# Swapping residues on a nanobody against the ribosomal silencing factor RsfS

The target is ribosomal silencing factor RsfS from Actinomycetota.

Target sequence: MLDTKEIVRIATYKAYEKKAENIIVLDLRNLLSITDYFVICEGKNERQVDYISDFIQEKLREKKEKPIGVEGKGKNGWILLDYGSVVIHVFTTEVRDYYQIERLWKDAPQIEWEENPKHKV

Starting nanobody, numbered sequentially like the target: QVQLQESGGGLVQAGGSLRLSCAASGYISDVLSTGWYRQAPGKEREFVAAILLESFPLYADSVKGRFTISRDNAKNTVYLQMNSLKPEDTAVYYCAAAILGDKVRSYWGQGTQVTVSS

Co-folded model of the target and the binder:
Amino acid sequence: MLDTKEIVRIATYKAYEKKAENIIVLDLRNLLSITDYFVICEGKNERQVDYISDFIQEKLREKKEKPIGVEGKGKNGWILLDYGSVVIHVFTTEVRDYYQIERLWKDAPQIEWEENPKHKV
Amino acid sequence: QVQLQESGGGLVQAGGSLRLSCAASGYISDVLSTGWYRQAPGKEREFVAAILLESFPLYADSVKGRFTISRDNAKNTVYLQMNSLKPEDTAVYYCAAAILGDKVRSYWGQGTQVTVSS
């Protein structure tokens, strides 16, 4: 069973690997009781949204992490993957632009998902 | 073509409770979210709580632990249970839904006044 930081790391890197754009991580530990982090990203179309979501779920399942819930589909322009301490949102650009979901929690710190390994050290 | 009707607002003493209801009618298809926003005089409208997609609840920090959002799918109604009310909760409360048709569109109710006296 992975810790929360590793779930975030897998989600962000696997989204990036599948060409998800505008990947951000919101730190909600001081703002919401139901989760610690949102991972938010977008695909260019409905099929890519499904693809990114399926890939993230596959890679987390390989690490024995199952979602508590999965809601939405690529055709909705939004998939929500609930892993408890991490909730992952995959949007089409259109639905993301409409919601501007990060504005709903404008007080949440954004954590740089580093955490591109090339920028370490 | 979607209509939202809020009810349940009113005047309440600090520390009291109210339950807001938002009933949806009309032709409802792919609902992306249903939630509550509020606007106090002279302030910007602010997010209060929402149900994302089917069931995932979100709350603004200012109301977490005090407010509970829920949905009755059979009645197409979303509720906001507001407990431990404070004078700063005084506002017009608006129900809003985002629905995906050809494009994402927002629908808003007319608002219901909540006044919390000290």

Every structure below, and every gain, loss or tie in binding, is a computational estimate and not a measurement.

## CDR1 and CDR2 across the strands and Tyr99

The first mutant was L32V/K103R. Leu32, in the binder's CDR1, packed on the target's Trp78 and Tyr99. Lys103, in CDR3, only grazed the target's Glu94. Re: L32V/K103R on this binder, it was predicted to bind the target more loosely, so the starting design stayed as the baseline. The model did not place either new side chain with confidence, so there are no new contacts to read. Valine is smaller than leucine and may have covered less of the two aromatic rings, but the swaps came as a pair and the loss can't be assigned to either.

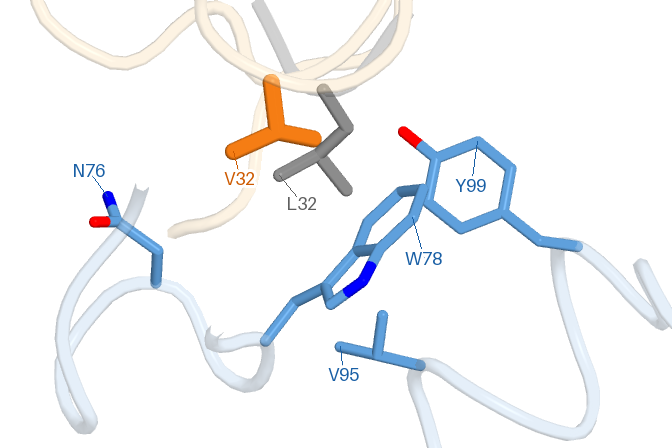
Close-up of L32V, with the old side chain in gray, the new one in orange and the target's Asn76, Trp78, Val95 and Tyr99 in blue. Throughout, dashed lines are the polar contacts of just the one model drawn; a bond that most other predictions lack is treated as absent in the text.

Next came S55E, in CDR2. Ser55 held the target's Glu71 twice over, with one hydrogen bond from its backbone and one from its side chain. For this binder, S55E was predicted to hinder binding, and the baseline didn't change. The glutamate's position was uncertain in the model. The likely trouble is charge: the swap sets a second negative side chain beside Glu71, where a small neutral one had been.

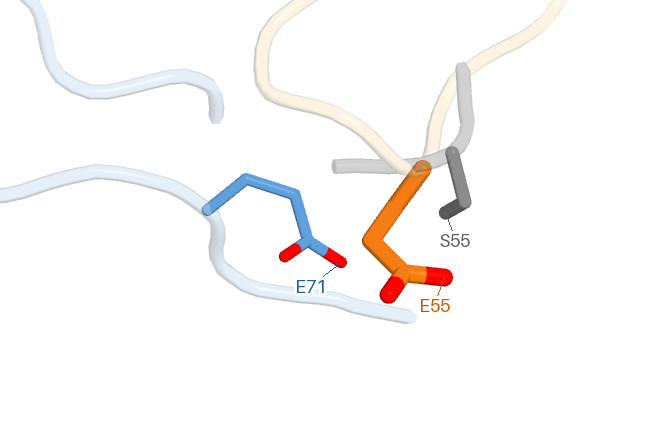
Close-up of S55E with the target's Glu71.

D30A went back to CDR1. Asp30 made only slight contact with the target's Asn76. It was D30A whose consequences for binding were computed next, and binding was expected to hold, about level with the baseline, which was kept. Ala30 touched Asn76 just as lightly, and the backbone of the binder's Val104 picked up a hydrogen bond to the target's Glu94. The aspartate was probably contributing little, so losing its charge cost little.

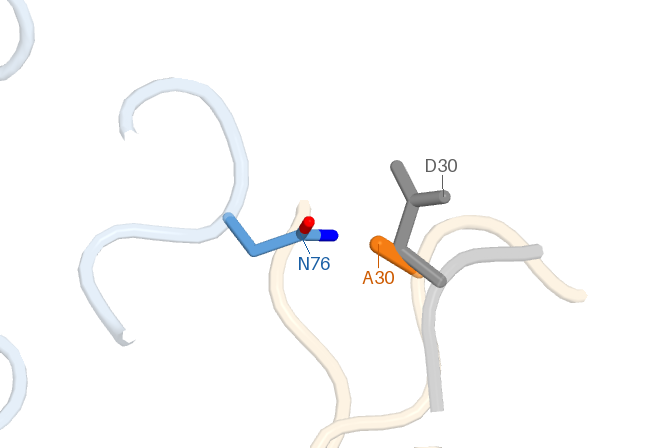
Close-up of D30A with the target's Asn76.

L52A/L58P changed two CDR2 leucines together. Leu52 packed on the target's Trp78 and Leu80, while Leu58 packed on Phe38 and Trp105. Where L52A/L58P was made, this binder's affinity was predicted to slip a long way, and the baseline stood. Neither new residue had a confident position. Both swaps trade leucine for a smaller side chain, so lost greasy contact is a fair guess, though the pair doesn't show which one mattered more.

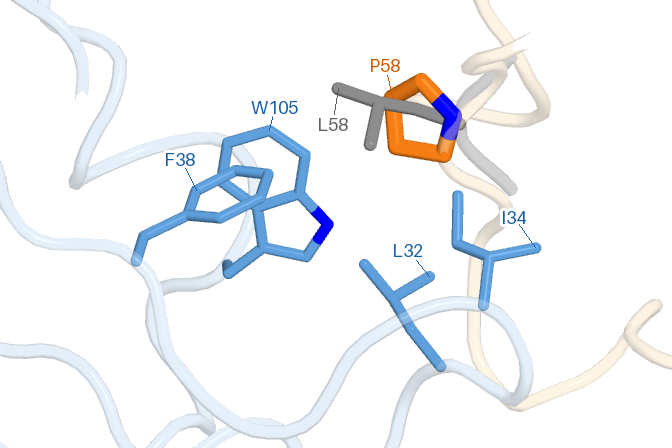
Close-up of L58P, laid onto the earlier design's pose, with the target's Leu32, Ile34, Phe38 and Trp105.

## CDR3 and CDR1 around Asn76

L100R was a single swap in CDR3. Leu100 packed on the target's Asn76 and had no other contact. Binding-wise, the L100R variant was predicted to be greatly improved, and it became the new baseline. In the model, Arg100 formed salt bridges with the target's Glu46 and Glu94, its side chain hydrogen-bonded to the backbone of Lys75 and Asn76, and it packed on Asn76 and Val95. The binder's Leu52 also gained contact with Tyr99. The likely reason is charge: a positive side chain now sits between two acidic ones, where leucine had nothing to offer them.

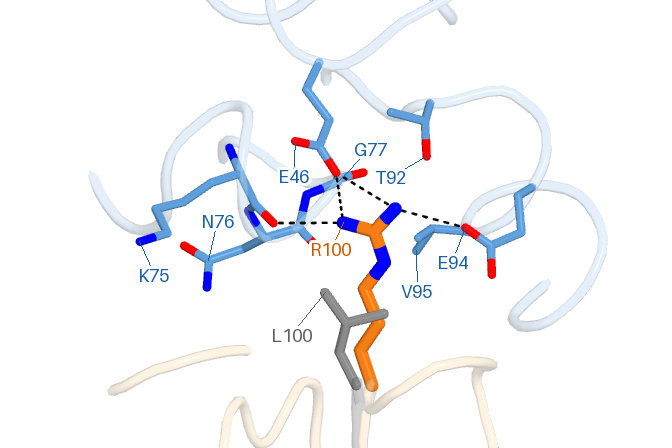
Close-up of L100R with the target's Glu46, Lys75, Asn76, Gly77, Thr92, Glu94 and Val95.

D30N/S106T was built on that arginine. Asp30 still only brushed Asn76. Ser106, in CDR3, hydrogen-bonded to the target's Tyr98 through both its backbone and its side chain. Re: D30N/S106T on this binder, the prediction was tighter binding to the target, and both swaps were carried into the new baseline. Asn30 now hydrogen-bonded to Asn76 and to the backbone of Lys75, and packed on Asn76. Thr106 kept both of serine's hydrogen bonds, while the binder's Phe56 lost its contact with Phe38. The new contacts are at position 30, which hints that the neutral amide suits this spot, but the two swaps were never separated.

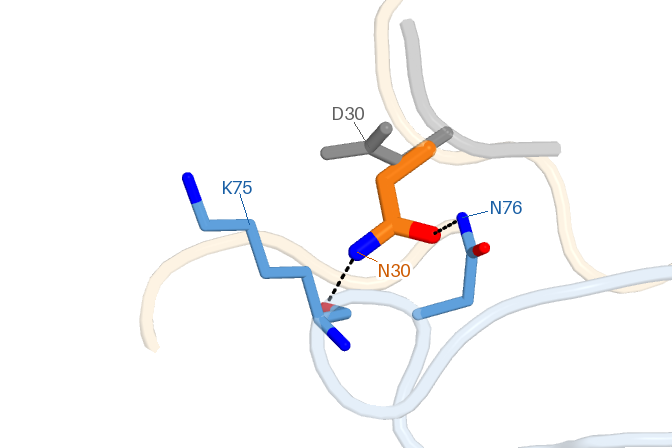
Close-up of D30N with the target's Lys75 and Asn76.

## CDR2 and the edge of CDR3

F56H was next. Phe56, in CDR2, packed on the target's Ile34, Leu80, Asp82 and Val87. For this binder, F56H was predicted to hinder binding, so the baseline was retained. His56 still packed on Leu80 and Asp82, and its backbone gained a hydrogen bond to Glu71, but contact with Ile34 and Val87 was gone. Small gains elsewhere, from the binder's Leu53 to Gly72 and from Asp61 to Leu31, evidently didn't make up for it. Histidine is smaller and more polar than phenylalanine, which probably suits those greasy neighbors less.

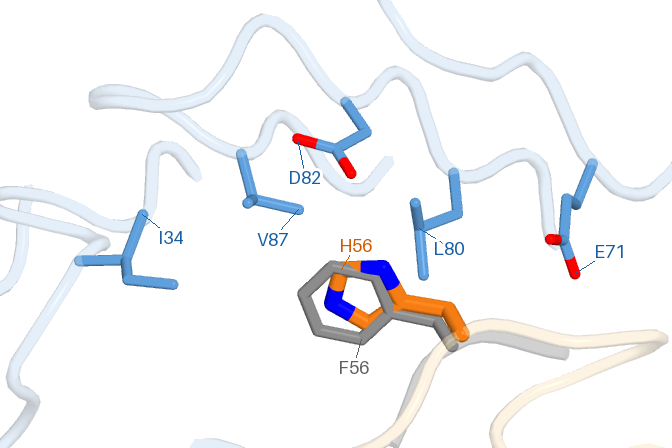
Close-up of F56H with the target's Ile34, Glu71, Leu80, Asp82 and Val87.

S55Y/R105Y returned to Ser55, with its two hydrogen bonds to Glu71, and added Arg105, a CDR3 residue that just grazed Tyr98. It was S55Y/R105Y whose consequences for binding were then computed: binding was expected to worsen greatly. The baseline carried on. Neither tyrosine was placed confidently. At position 55 a bulky ring may simply be too large where serine sat, but this mutant alone can't divide the blame.

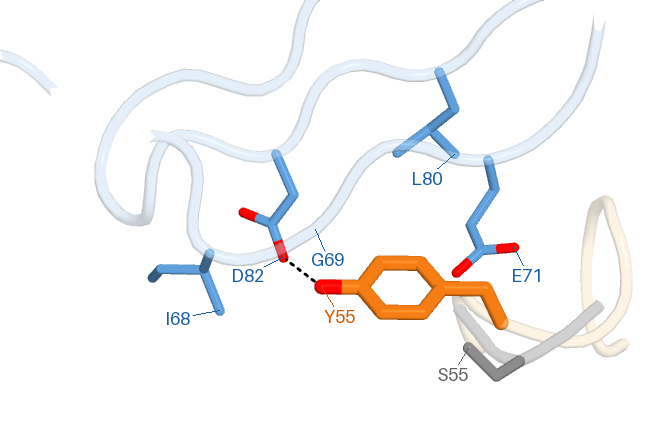
Close-up of S55Y with the target's Ile68, Gly69, Glu71, Leu80 and Asp82.

L58Y tested the end of CDR2 alone. In the baseline, Leu58 packed on the target's Trp105. Where L58Y was made, this binder's affinity was predicted to slip severely, and the swap was dropped. The model gave no dependable position for Tyr58. Tyrosine is bigger than leucine and carries a polar hydroxyl, so a poor fit in a mostly greasy spot is plausible.

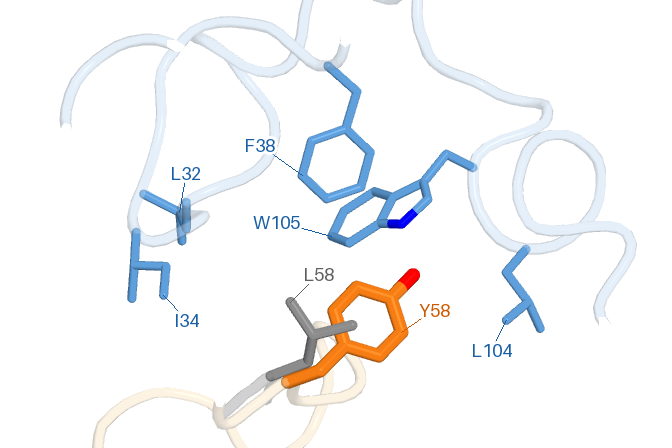
Close-up of L58Y with the target's Leu32, Ile34, Phe38, Leu104 and Trp105.

P57S sat right next door. Pro57 had only a slight contact with the target's Ile34. Binding-wise, the P57S variant was predicted to be badly impaired, and the baseline was left alone. Ser57 had no lasting contact with the target. The binder's Leu58 gained Phe38, but Asn30 lost its hydrogen bond to the backbone of Lys75. Those changes look too small to explain so large a predicted drop. Proline is more rigid than serine, so a looser CDR2 is one possibility, but the contacts don't show it.

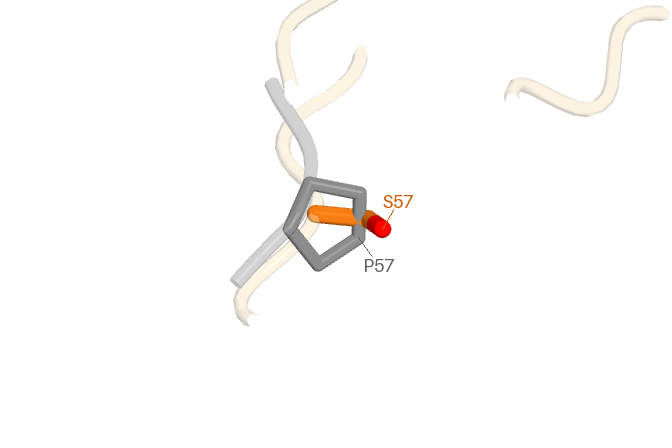
Close-up of P57S, where no target residue is close enough to be drawn.

R105Q took Arg105 by itself, still with its light touch on Tyr98. Re: R105Q on this binder, it was predicted to bind the target about as well as the baseline, which was kept. Gln105 touched Tyr98 just as lightly. The arginine's charge seems to do little here, in keeping with the absence of any salt bridge.

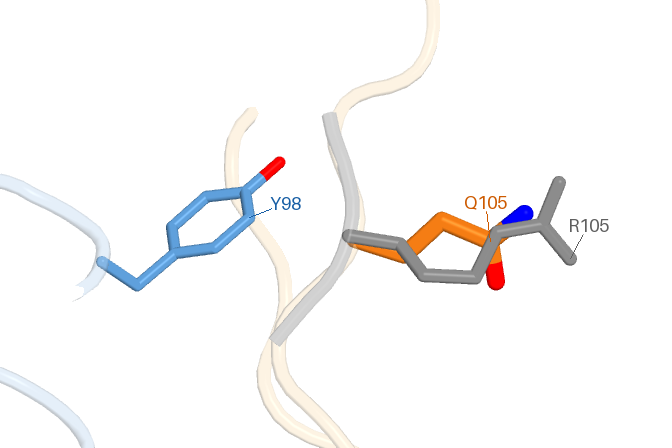
Close-up of R105Q with the target's Tyr98.

## The center of CDR2 and the Tyr98–Tyr99 side

L52R/E54R put two arginines into CDR2. Leu52 packed on the target's Trp78, Leu80 and Tyr99. Glu54 packed on Glu71 and hydrogen-bonded to it through its backbone. For this binder, L52R/E54R was predicted to hinder binding severely, and the baseline held its place. Neither arginine had a trustworthy position. A charged side chain is a poor stand-in for leucine among Trp78, Leu80 and Tyr99, but E54R could have played a part too.

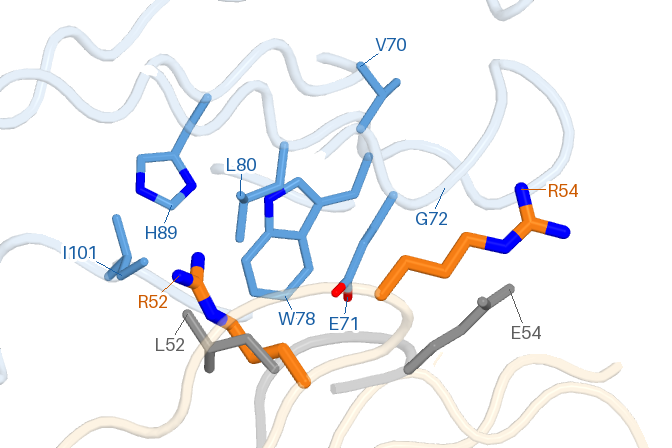
Close-up of L52R and E54R, laid onto the earlier design's pose, with the target's Val70, Glu71, Gly72, Trp78, Leu80, His89 and Ile101.

S33L/V104I paired a CDR1 swap with a CDR3 swap. Ser33 hydrogen-bonded to the target's Tyr99 and packed on it. Val104 packed on Val95 and Tyr98. It was S33L/V104I whose consequences for binding were computed here, and binding was predicted to worsen sharply, so neither swap was carried forward. Both new side chains were poorly defined in the model. Leucine can't replace serine's side-chain hydrogen bond, which may be part of the story, but the effect of V104I remains unknown.

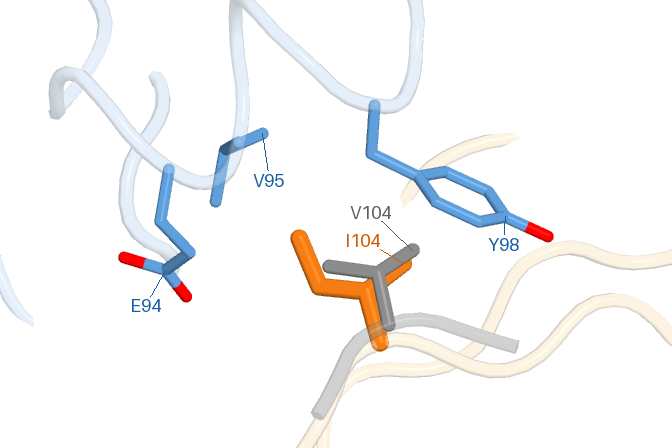
Close-up of V104I, laid onto the earlier design's pose, with the target's Glu94, Val95 and Tyr98.

S33G looked at position 33 alone, starting from the same hydrogen bond and packing on Tyr99. Where S33G was made, this binder's affinity was predicted to slip heavily, and the serine stayed in the baseline. Gly33 kept only a faint contact with Tyr99. The binder's Leu32 gained Asn76, Leu53 gained Gly72 and Phe56 gained Phe38, none of which appeared to compensate. Glycine has no side chain to make serine's hydrogen bond, and that is the likeliest cause.

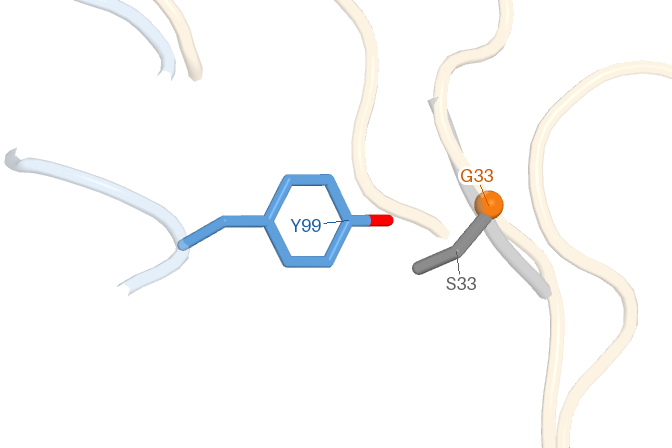
Close-up of S33G with the target's Tyr99.

T106D changed the CDR3 residue that hydrogen-bonded to Tyr98 through backbone and side chain. Binding-wise, the T106D variant was predicted to be severely impaired, and Thr106 was kept. Asp106 had no stable contact with the target, and the whole pose shifted. Asn30 lost its contacts with Lys75 and Asn76, while Leu32 gained a backbone hydrogen bond to Tyr99 and packing on it, and Leu53 gained Leu80. A negative charge may not be tolerated where a neutral hydroxyl worked, though the shift makes any single cause hard to pin down.

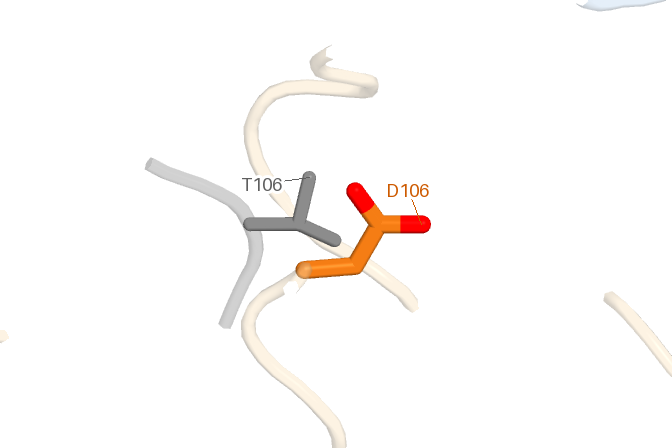
Close-up of T106D, with the old binder laid onto the new pose and no target residue close enough to be drawn.

L52R then appeared without its earlier partner. Leu52 still packed on Trp78, Leu80 and Tyr99. Re: L52R on this binder, it was predicted to bind the target far more loosely, and the baseline was unchanged. Arg52 could not be placed confidently. So this swap is enough for a large predicted loss without E54R, which fits the idea that a charge is unwelcome in this greasy, aromatic patch.

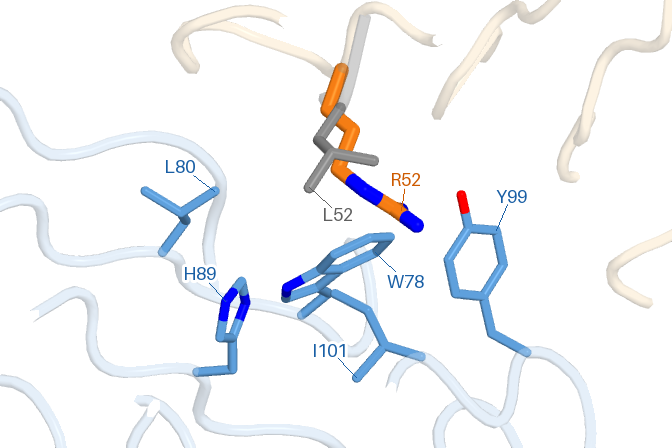
Close-up of L52R, laid onto the earlier design's pose, with the target's Trp78, Leu80, His89, Tyr99 and Ile101.

## CDR1 and the Trp105 end of CDR2

L58I returned to the leucine packed on Trp105. For this binder, L58I was predicted to help binding, and it became the new baseline. Ile58 packed on Trp105 as before. Around it, the binder's Phe56 regained Phe38, and the side chain of Lys64 hydrogen-bonded to the backbone of the target's Asn30. Isoleucine is as greasy as leucine and about the same size but differently branched, so a slightly better fit is a reasonable guess.

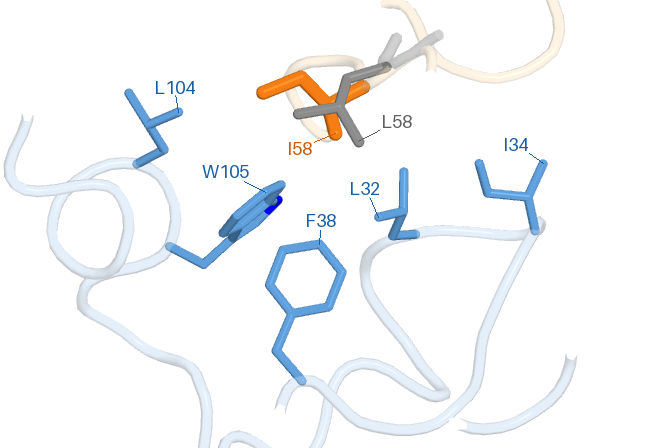
Close-up of L58I with the target's Leu32, Ile34, Phe38, Leu104 and Trp105.

L32V/I58Y changed both ends of this region. Leu32 packed on Trp78, and Ile58 on Trp105. It was L32V/I58Y whose consequences for binding were computed on this baseline: binding was predicted to worsen greatly, and the baseline stayed put. Neither new side chain had a confident position. Tyrosine had already been predicted to do badly at position 58, so its size and polarity are the first suspects, but valine's share is unresolved.

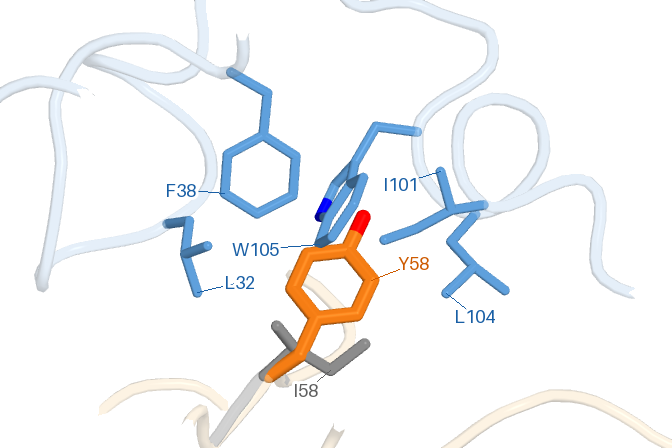
Close-up of I58Y, laid onto the earlier design's pose, with the target's Leu32, Phe38, Ile101, Leu104 and Trp105.

The best design overall is therefore the L58I mutant, which carries D30N, L58I, L100R and S106T. It was predicted to bind far better than the starting nanobody.

Final sequence: QVQLQESGGGLVQAGGSLRLSCAASGYISNVLSTGWYRQAPGKEREFVAAILLESFPIYADSVKGRFTISRDNAKNTVYLQMNSLKPEDTAVYYCAAAIRGDKVRTYWGQGTQVTVSS

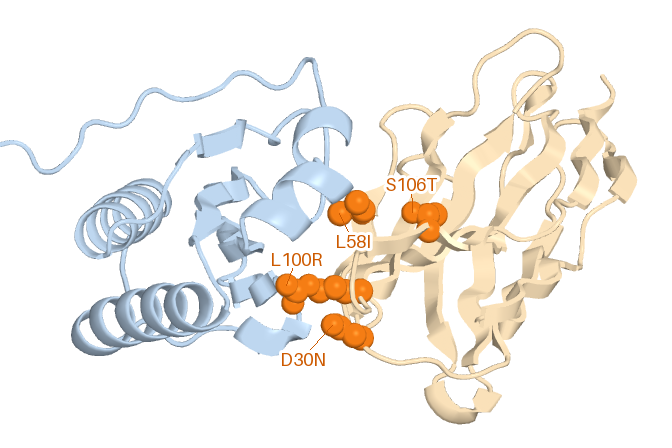
The whole final complex, with the target in pale blue, the binder in pale orange and the side chains that differ from the start as orange spheres.

## What this target wants from a binder

The predictions favor a positive side chain at position 100, where arginine can reach both Glu46 and Glu94. That was the largest predicted gain from any mutant. Nearby, position 30 tolerated losing its charge, and asparagine may be a good choice, though its benefit was only seen together with S106T.

CDR2 should stay greasy where it meets the strands and Trp105. The predictions favor leucine at 52 and warn against arginine there. They favor phenylalanine over histidine at 56, and isoleucine over leucine at 58, with tyrosine a poor choice. Proline at 57 looks worth keeping, even though its contacts don't say why.

Small neutral hydroxyl residues suit the polar spots. Serine at 33 serves Tyr99 and serine at 55 serves Glu71, where adding a negative charge is best avoided. Either serine or threonine can hold Tyr98 from position 106, but aspartate is predicted to fail there.

Position 105 has room for change, at least to glutamine. Leu32 and Val104 are sensible to keep, but their swaps were only tried alongside others, so the case for them is weaker.